The binder covers a stretch of β-sheet on its target, a surface-adhesin E family protein from Noviherbaspirillum. The surface has a face of valines and aromatic rings, charged residues around them, and an edge strand whose backbone is open to pairing. Every structure and outcome described here is a computed prediction, and none has been tested experimentally.

Target sequence: MNITTPPPRHLGPTSLSVKALTCVAMLLLSHAVSAAPQDPQRGIDELYTQGQGEMSSAWRGAGKSHDAAVFVHTDRRRESDGRIAVWMHRELASVEYFEKEKPYHSIRERLLVDCKASRLGVADVAYYGERFAKGAVVGTVKSTSPDMTNPVPDTIEDQVLRNICAPKARQVPPQRQKQVPQ

Starting binder: MLSHAYLFVQEDDDGERAFVHLRGRFYPADLRDVDSAVVTLRRDGEPPIVVPRSEFAVGRNAEVEVR

Predicted structure:
């Protein structure tokens, strides 16, 4: 069995036993493809548009960074200490590997927002194997005491902080949204 | 800030240690780097990478799980 040979050449029904043997090989081929010198960055504009259709309407477009399309969940949860929890989704332009082995295409972060101090921190990180968090979580990092910092002006994090901490937004859900129909 | 760059402080049986996750790679980090202006990332067989501390989201009492 030649793992370096592309899988598109093995199509026949006689590959049933090969298919049973190749569950690990499929993962290895994914790693090899993403590691090749021709690992083109996917179009972030396209991922941003696709994400608005692929994820539930509770995920709102939040912007684009140099390597990801970014979305923020509309749900807000007040923690017992008064901070507000909100989830952020990053859809990566290029596949990356958690612990060098597990591919992931998207990241979800639980942000904690302290409106009184104008600070934001990252409490949880989840790494998802498939596009738009459709696959399994391949790894997590959880922190009980994230550092709270004031985001750099004009970053996506700064925009999230300002949106969450606006007086009307904290008391009444905003009626003007960049969202698909309510 | 670098997209999805994280500095985590993990407590284990013998105390605290710091590590950095940058683009799927984990690097040991010096606890002094958590409060410094820069973080130097070192792994055997690789050149060091110097990154401003401000580029990382920081989490303390962190736990990592691989599934």
């Amino acid at each position: 069995m030649n793992i370096t040979t592309p899988p598109p050449r093995h199509l026949g029904p006689t590959s049933l036993s090969v298919k049973a043997l190749t569950c690990v090989a499929m993962l290895l081929l994914s790693h090899a493809v993403s590691a090749a010198p021709q690992d083109p960055q996917r179009g972030i504009d396209e991922l941003y548009t696709q994400g608005q259709g692929e994820m539930s309407s509770a995920w709102r477009g939040a912007g684009k960074s140099h390597d990801a399309a970014v979305f923020v969940h509309t749900d807000r949860r007040r923690e017992s200490d008064g901070r507000i929890a909100v989830w952020m989704h990053r859809e990566l332009a290029s596949v990356e590997y958690f612990e060098k082995e597990k591919p992931y295409h998207s990241i979800r972060e639980r942000l904690l927002v302290d409106c009184k101090a104008s600070r934001l921190g990252v409490a949880d990180v989840a790494y998802y194997g498939e596009r738009f968090a459709k696959g399994a979580v391949v790894g997590t990092v959880k922190s009980t005491s994230p550092d709270m910092t004031n985001p750099v002006p004009d970053t996506i994090e700064d925009q999230v902080l300002r949106n969450i901490c606006a007086p009307k937004a904290r008391q009444v859900p905003p009626q003007r949204q960049k969202q698909v129909p309510q | 800030m670098l997209s999805h760059a994280y500095l985590f402080v993990q407590e284990d049986d013998d105390g605290e240690r710091a590590f950095v996750h940058l683009r799927g790679r984990f690097y040991p980090a010096d606890l002094r780097d958590v409060d410094s202006a820069v973080v130097t990332l070192r792994r055997d067989g690789e050149p060091p990478i110097v990154v401003p501390r401000s580029e990382f989201a920081v989490g303390r009492n962190a736990e990592v799980e691989v599934r």

In the starting design, binder residues Val58, Arg60, Glu63, Glu65 and Arg67 make backbone hydrogen bonds along the target's edge, from Asp147 to Val138. The binder's Tyr6, Phe8, His21, Phe26, Val64 and Val66 lie against the neighbouring surface. Each variant is compared with the baseline, the best design so far, which is initially the starting design. All substitutions are in the binder.

F19I replaces a second-strand phenylalanine that has no consistent contact with the target. The predicted verdict is a loss. The model finds no reliable placement for the variant, so contacts do not explain the result, though the ring may support the binder's own fold.

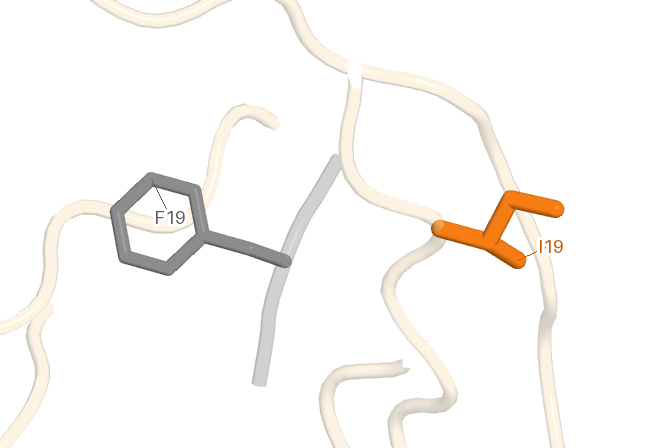
F19I laid onto the baseline pose, with the old side chain gray and the new one orange; target residues, blue in other close-ups, are too distant to be drawn. In every panel, a dashed line is a polar contact in that particular model; the text goes by what most predictions agree on, which may be fewer bonds.

E65A trims a seventh-strand glutamate whose backbone pairs with target Thr140. The variant's predicted affinity seems lower than the baseline's, and its binding position is uncertain. Alanine can make the same backbone bond, so the cost may lie in its weaker preference for strands or in the lost charge.

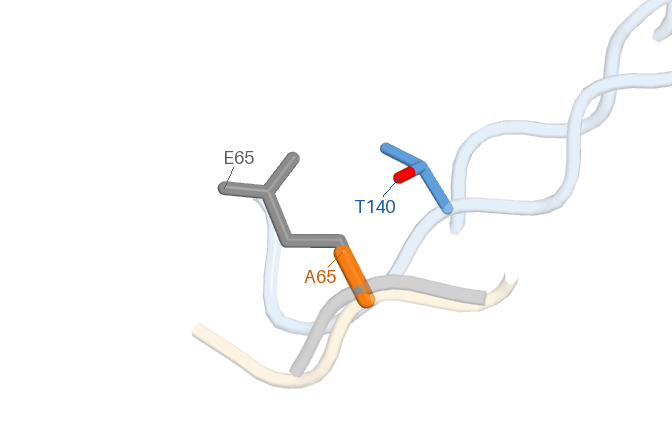
E65A beside target Thr140.

V66T puts a hydroxyl on a seventh-strand position that rests against target Phe98 and Glu99. In this model, it appears to leave the binder no better or worse at binding, and the baseline keeps valine. Threonine touches target Phe98 and Lys102. The binder's N-terminus gains contacts, while His21 and Val58 lose packing and Arg53 loses its salt bridge. Threonine's valine-like branching probably makes it tolerable.

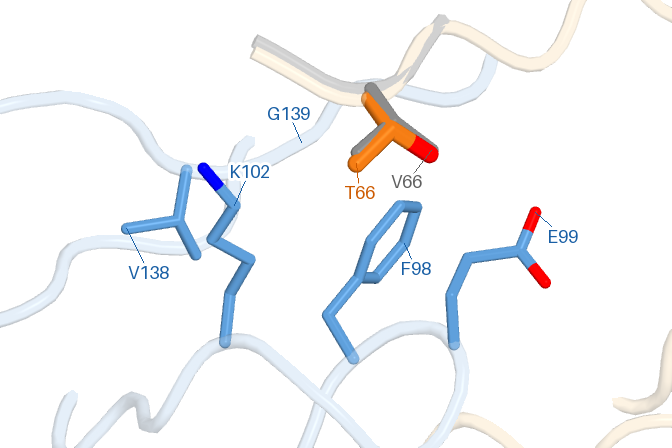
V66T with target Phe98, Glu99, Lys102, Val138 and Gly139.

G24F adds a ring to a loop glycine whose backbone hydrogen-bonds to target Tyr104. This variant is predicted to bind more loosely, and no dependable pose emerges. The loop may need glycine's unusual backbone freedom, or it may lack room for a ring.

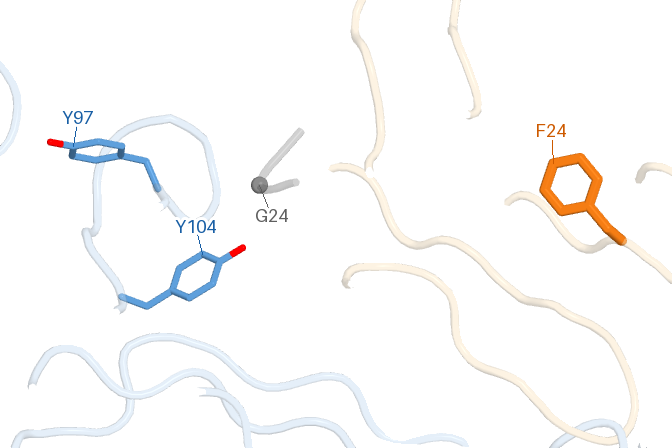
G24F laid onto the baseline pose, near target Tyr97 and Tyr104.

A62V enlarges a seventh-strand alanine that only grazes target Val141, Lys142 and Ser143. Introduced into the binder, it compromises the computed affinity. The model cannot place the variant with confidence; a branched side chain may crowd the spot where the two strands meet.

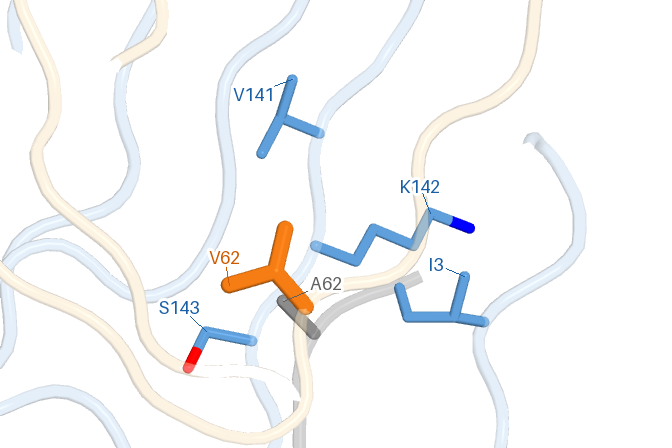
A62V with target Ile3, Val141, Lys142 and Ser143.

F8H alters a first-strand phenylalanine that lies on target Val125 and Val141. The model's verdict is a loss, with the pose unresolved. Histidine is smaller and more polar, and is likely a poorer partner for these valines, whose side chains offer no hydrogen bonds.

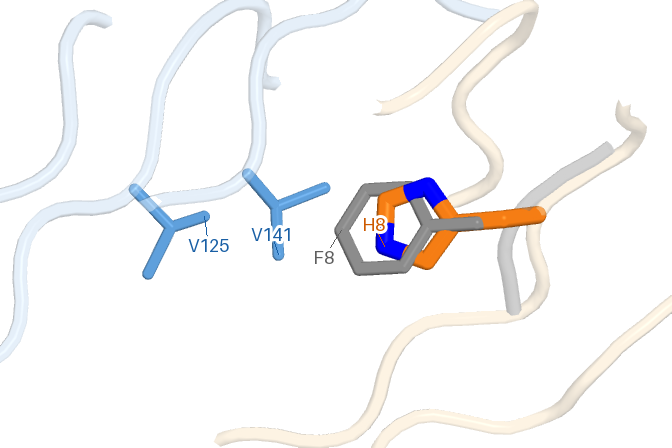
F8H laid onto the baseline pose, beside target Val125 and Val141.

H21G removes a second-strand side chain that both touches and hydrogen-bonds to target Tyr127. Modelled affinity seems lower than the baseline's. No trustworthy complex results, but glycine can supply neither side-chain interaction, and its flexibility probably loosens the strand as well.

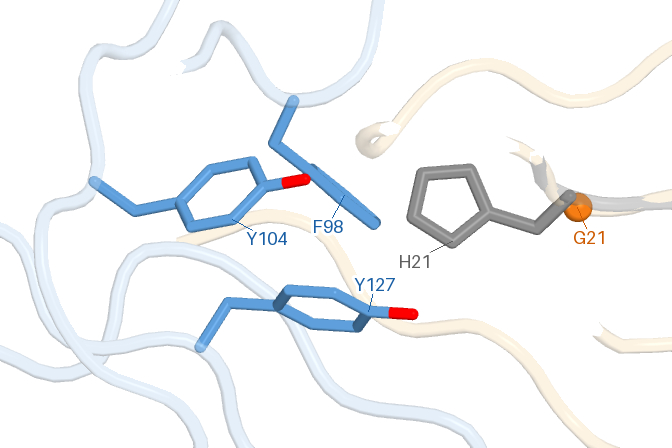
H21G laid onto the baseline pose, with target Phe98, Tyr104 and Tyr127.

F8G removes the ring that covers target Val125 and Val141. In this model, it appears to leave the binder worse at binding, with no settled placement. Together with the histidine variant, this suggests that the position needs a sizeable nonpolar side chain.

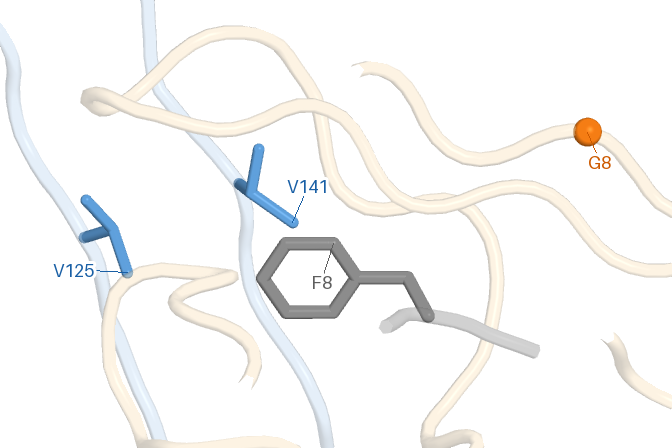
F8G laid onto the baseline pose, beside target Val125 and Val141.

M1R puts a charged side chain at the binder's N-terminus, where methionine has no lasting target contact. The variant is expected to bind more loosely, so the starting design remains the baseline. Its pose is uncertain, and the contacts offer no explanation.

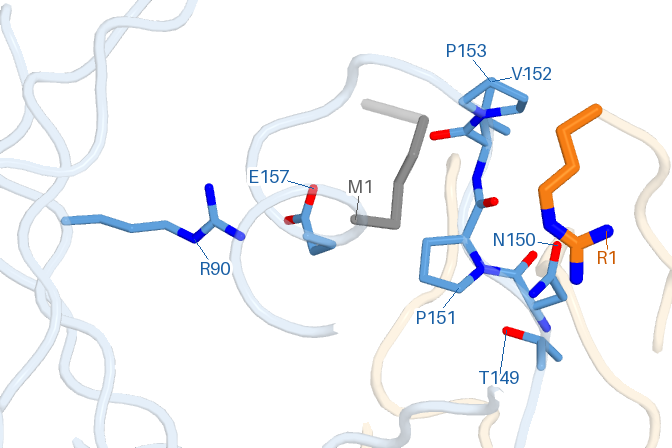
M1R laid onto the baseline pose, near target Arg90, Thr149 to Pro153, and Glu157.

E63Y replaces a seventh-strand glutamate whose backbone pairs with target Lys142. The substitution gives a greatly improved predicted affinity and enters the baseline. Tyrosine keeps the backbone bond and adds no contact of its own. Elsewhere, binder His4 now meets target Leu92, binder His21 hydrogen-bonds to target Tyr104, and the backbone of binder Gly24 bonds to target Glu96. Tyrosine suits β-strands better than glutamate does, so it may steady the pairing strand and help the whole binder seat, although the local contacts do not explain the gain.

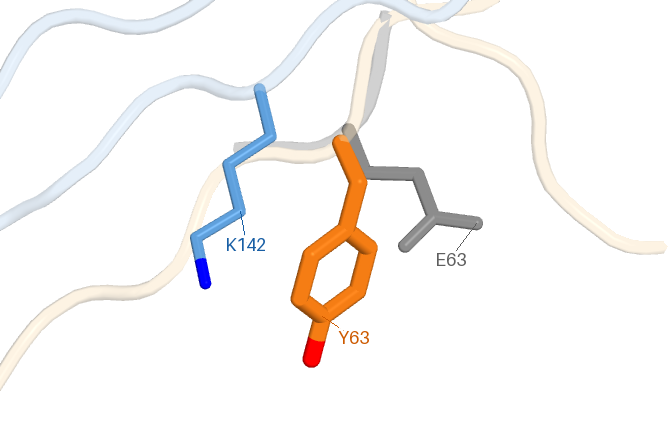
E63Y beside target Lys142.

R67H changes the binder's C-terminal arginine, which in this baseline lies against target Val137 and Val138 and uses its backbone to bond with target Val138 and Lys102. The computed verdict is a large loss. Histidine keeps the packing and the pairing with Val138 and bonds to the backbone of Val137, but the Lys102 bond disappears and the binder shifts. Binder His4 leaves target Leu92, Glu96 and Ile107 for Glu157, while binder Tyr6 picks up target Gly121 and Val122. Arginine may anchor this end in a way that keeps distant contacts aligned.

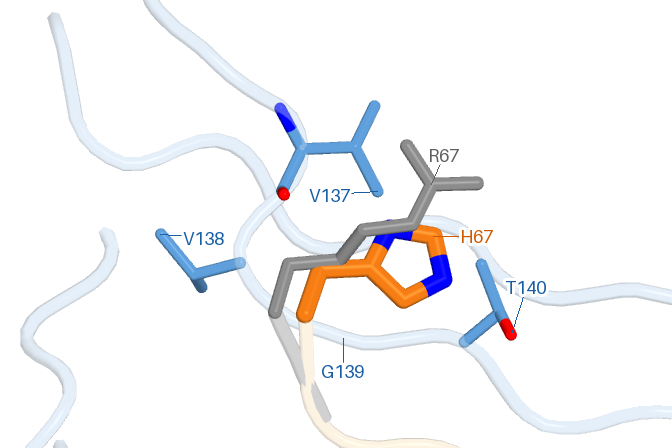
R67H with target Val137, Val138, Gly139 and Thr140.

G59L adds a side chain to a sixth-strand glycine that only brushes target Ser143, Ser145 and Pro146. Predicted affinity seems far higher than the baseline's, and the baseline becomes E63Y+G59L. Leucine settles against target Val122 and Ser143. Binder His21 trades its bond to target Tyr104 for contact with Phe98, and binder Gly24 trades its bond to target Glu96 for backbone pairing with Glu99. Binder Arg23 reaches target Glu96, while binder Ala62 eases off target Ser143. Leucine probably fills a gap over the nonpolar face while stiffening a strand that glycine leaves flexible.

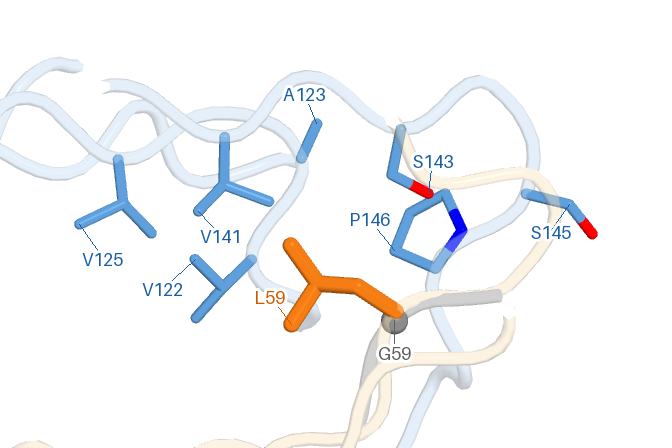
G59L with target Val122, Ala123, Val125, Val141, Ser143, Ser145 and Pro146.

V58S alters the adjacent sixth-strand valine, which leans on target Asp147 and pairs with its backbone. In this model, it appears to leave the binder far worse at binding. Serine keeps both contacts and even adds a hydrogen bond to Asp147, so the contacts do not account for the drop. Lost nonpolar bulk or a less stable strand may outweigh a bond that has to compete with water.

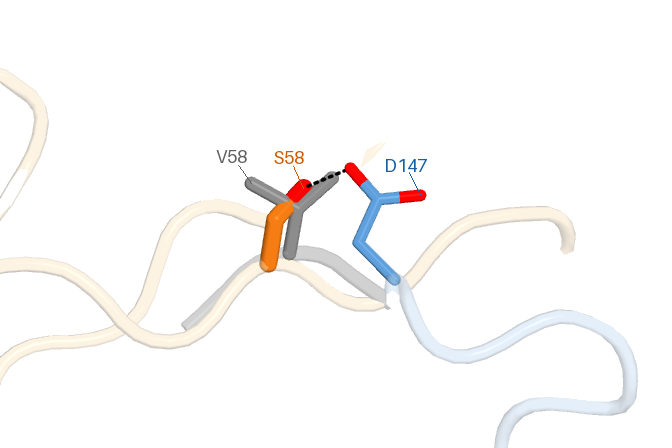
V58S beside target Asp147.

A62R puts a long, charged side chain where alanine lightly meets target Val141, Lys142 and Ser143. The variant is predicted to bind far more loosely, and the model gives it no convincing position. Since valine also fares worse here, on the earlier baseline, limited space is the likely common cause.

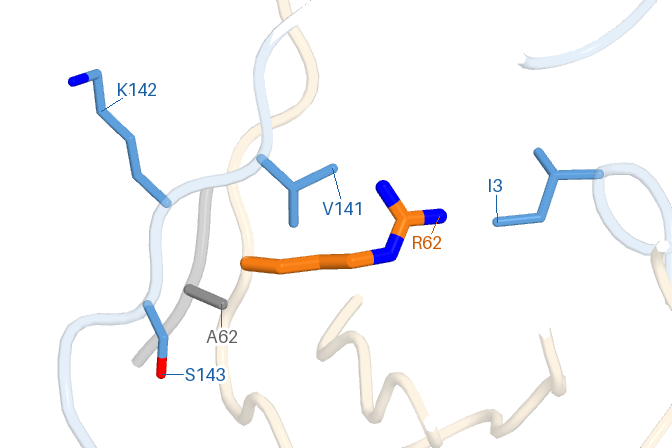
A62R with target Ile3, Val141, Lys142 and Ser143.

V58L lengthens the nonpolar residue that touches and pairs with target Asp147. Introduced into the binder, it roughly conserves the computed affinity, and valine stays. Leucine makes the same contacts, although binder Arg53 and Arg60 lose their salt bridges to target Asp147. Set beside serine, this suggests that nonpolar bulk matters at this position and that those bridges contribute little.

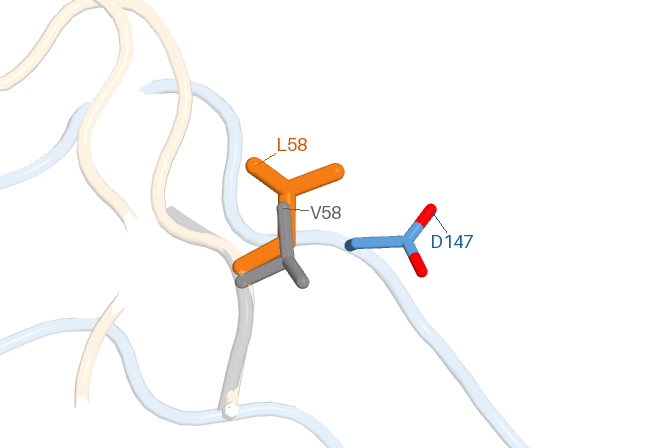
V58L beside target Asp147, with the baseline binder laid onto the variant's pose.

R60N replaces a sixth-strand arginine that bonds through its backbone to target Ser143 and Ser145, rests on Ser145 and Asp147, and forms a salt bridge with Asp147. The predicted verdict is neutral, so arginine stays. Asparagine keeps the backbone bonds and the packing against Ser145, and adds a bond to that residue's backbone. Its Asp147 contacts are gone, as is a bond from binder Arg67 to target Val137. Backbone pairing seems to matter more here than charge, though the new bond may compensate.

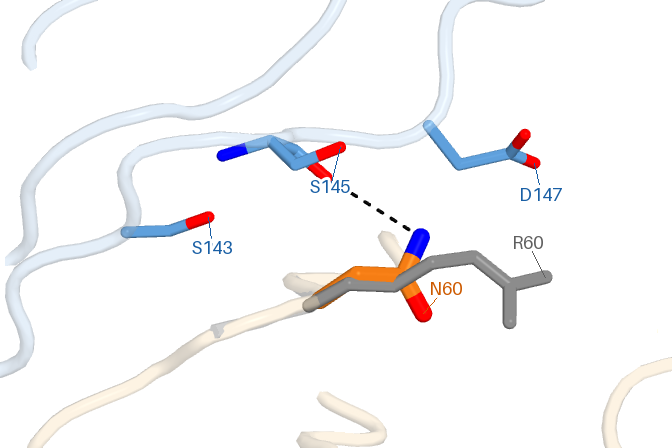
R60N with target Ser143, Ser145 and Asp147.

The best design overall is E63Y+G59L, which has a confidently modelled interface and is predicted to bind far better than the starting design.

Final binder: MLSHAYLFVQEDDDGERAFVHLRGRFYPADLRDVDSAVVTLRRDGEPPIVVPRSEFAVLRNAYVEVR

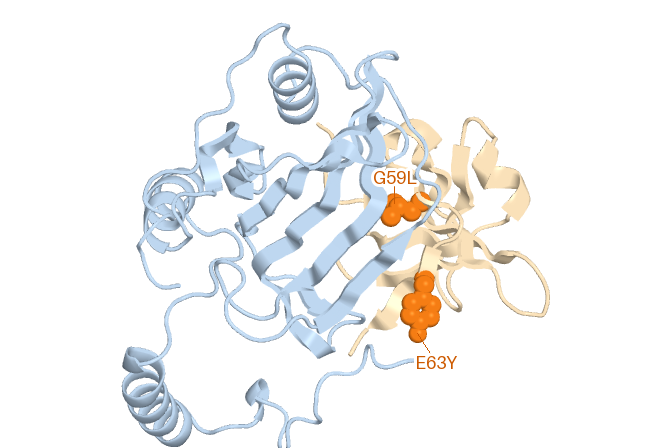
The final complex, with the target pale blue, the binder pale orange and the side chains from E63Y+G59L as orange spheres.

The predictions favor a binder that pairs its backbone along the target's edge from Val138 to Asp147, through binder positions 58, 60, 63, 65 and 67. Side chains matter even where the visible contact is through the backbone: the model prefers valine or leucine at 58, tyrosine over glutamate at 63, glutamate over alanine at 65, and arginine over histidine at 67. Position 60 accepts arginine or asparagine, and the salt bridges to target Asp147 appear dispensable.

On the adjoining face, the predictions favor nonpolar cover, with binder Leu59 on target Val122 and binder Phe8 on target Val141. They also favor binder His21 bonded to target Tyr127, and accept valine or threonine at binder position 66 against target Phe98. They argue against enlarging the binder's Ala62 or Gly24, putting smaller or polar residues at 8 and 58, and assuming that residues without steady target contacts, such as binder Met1 and Phe19, are free to change.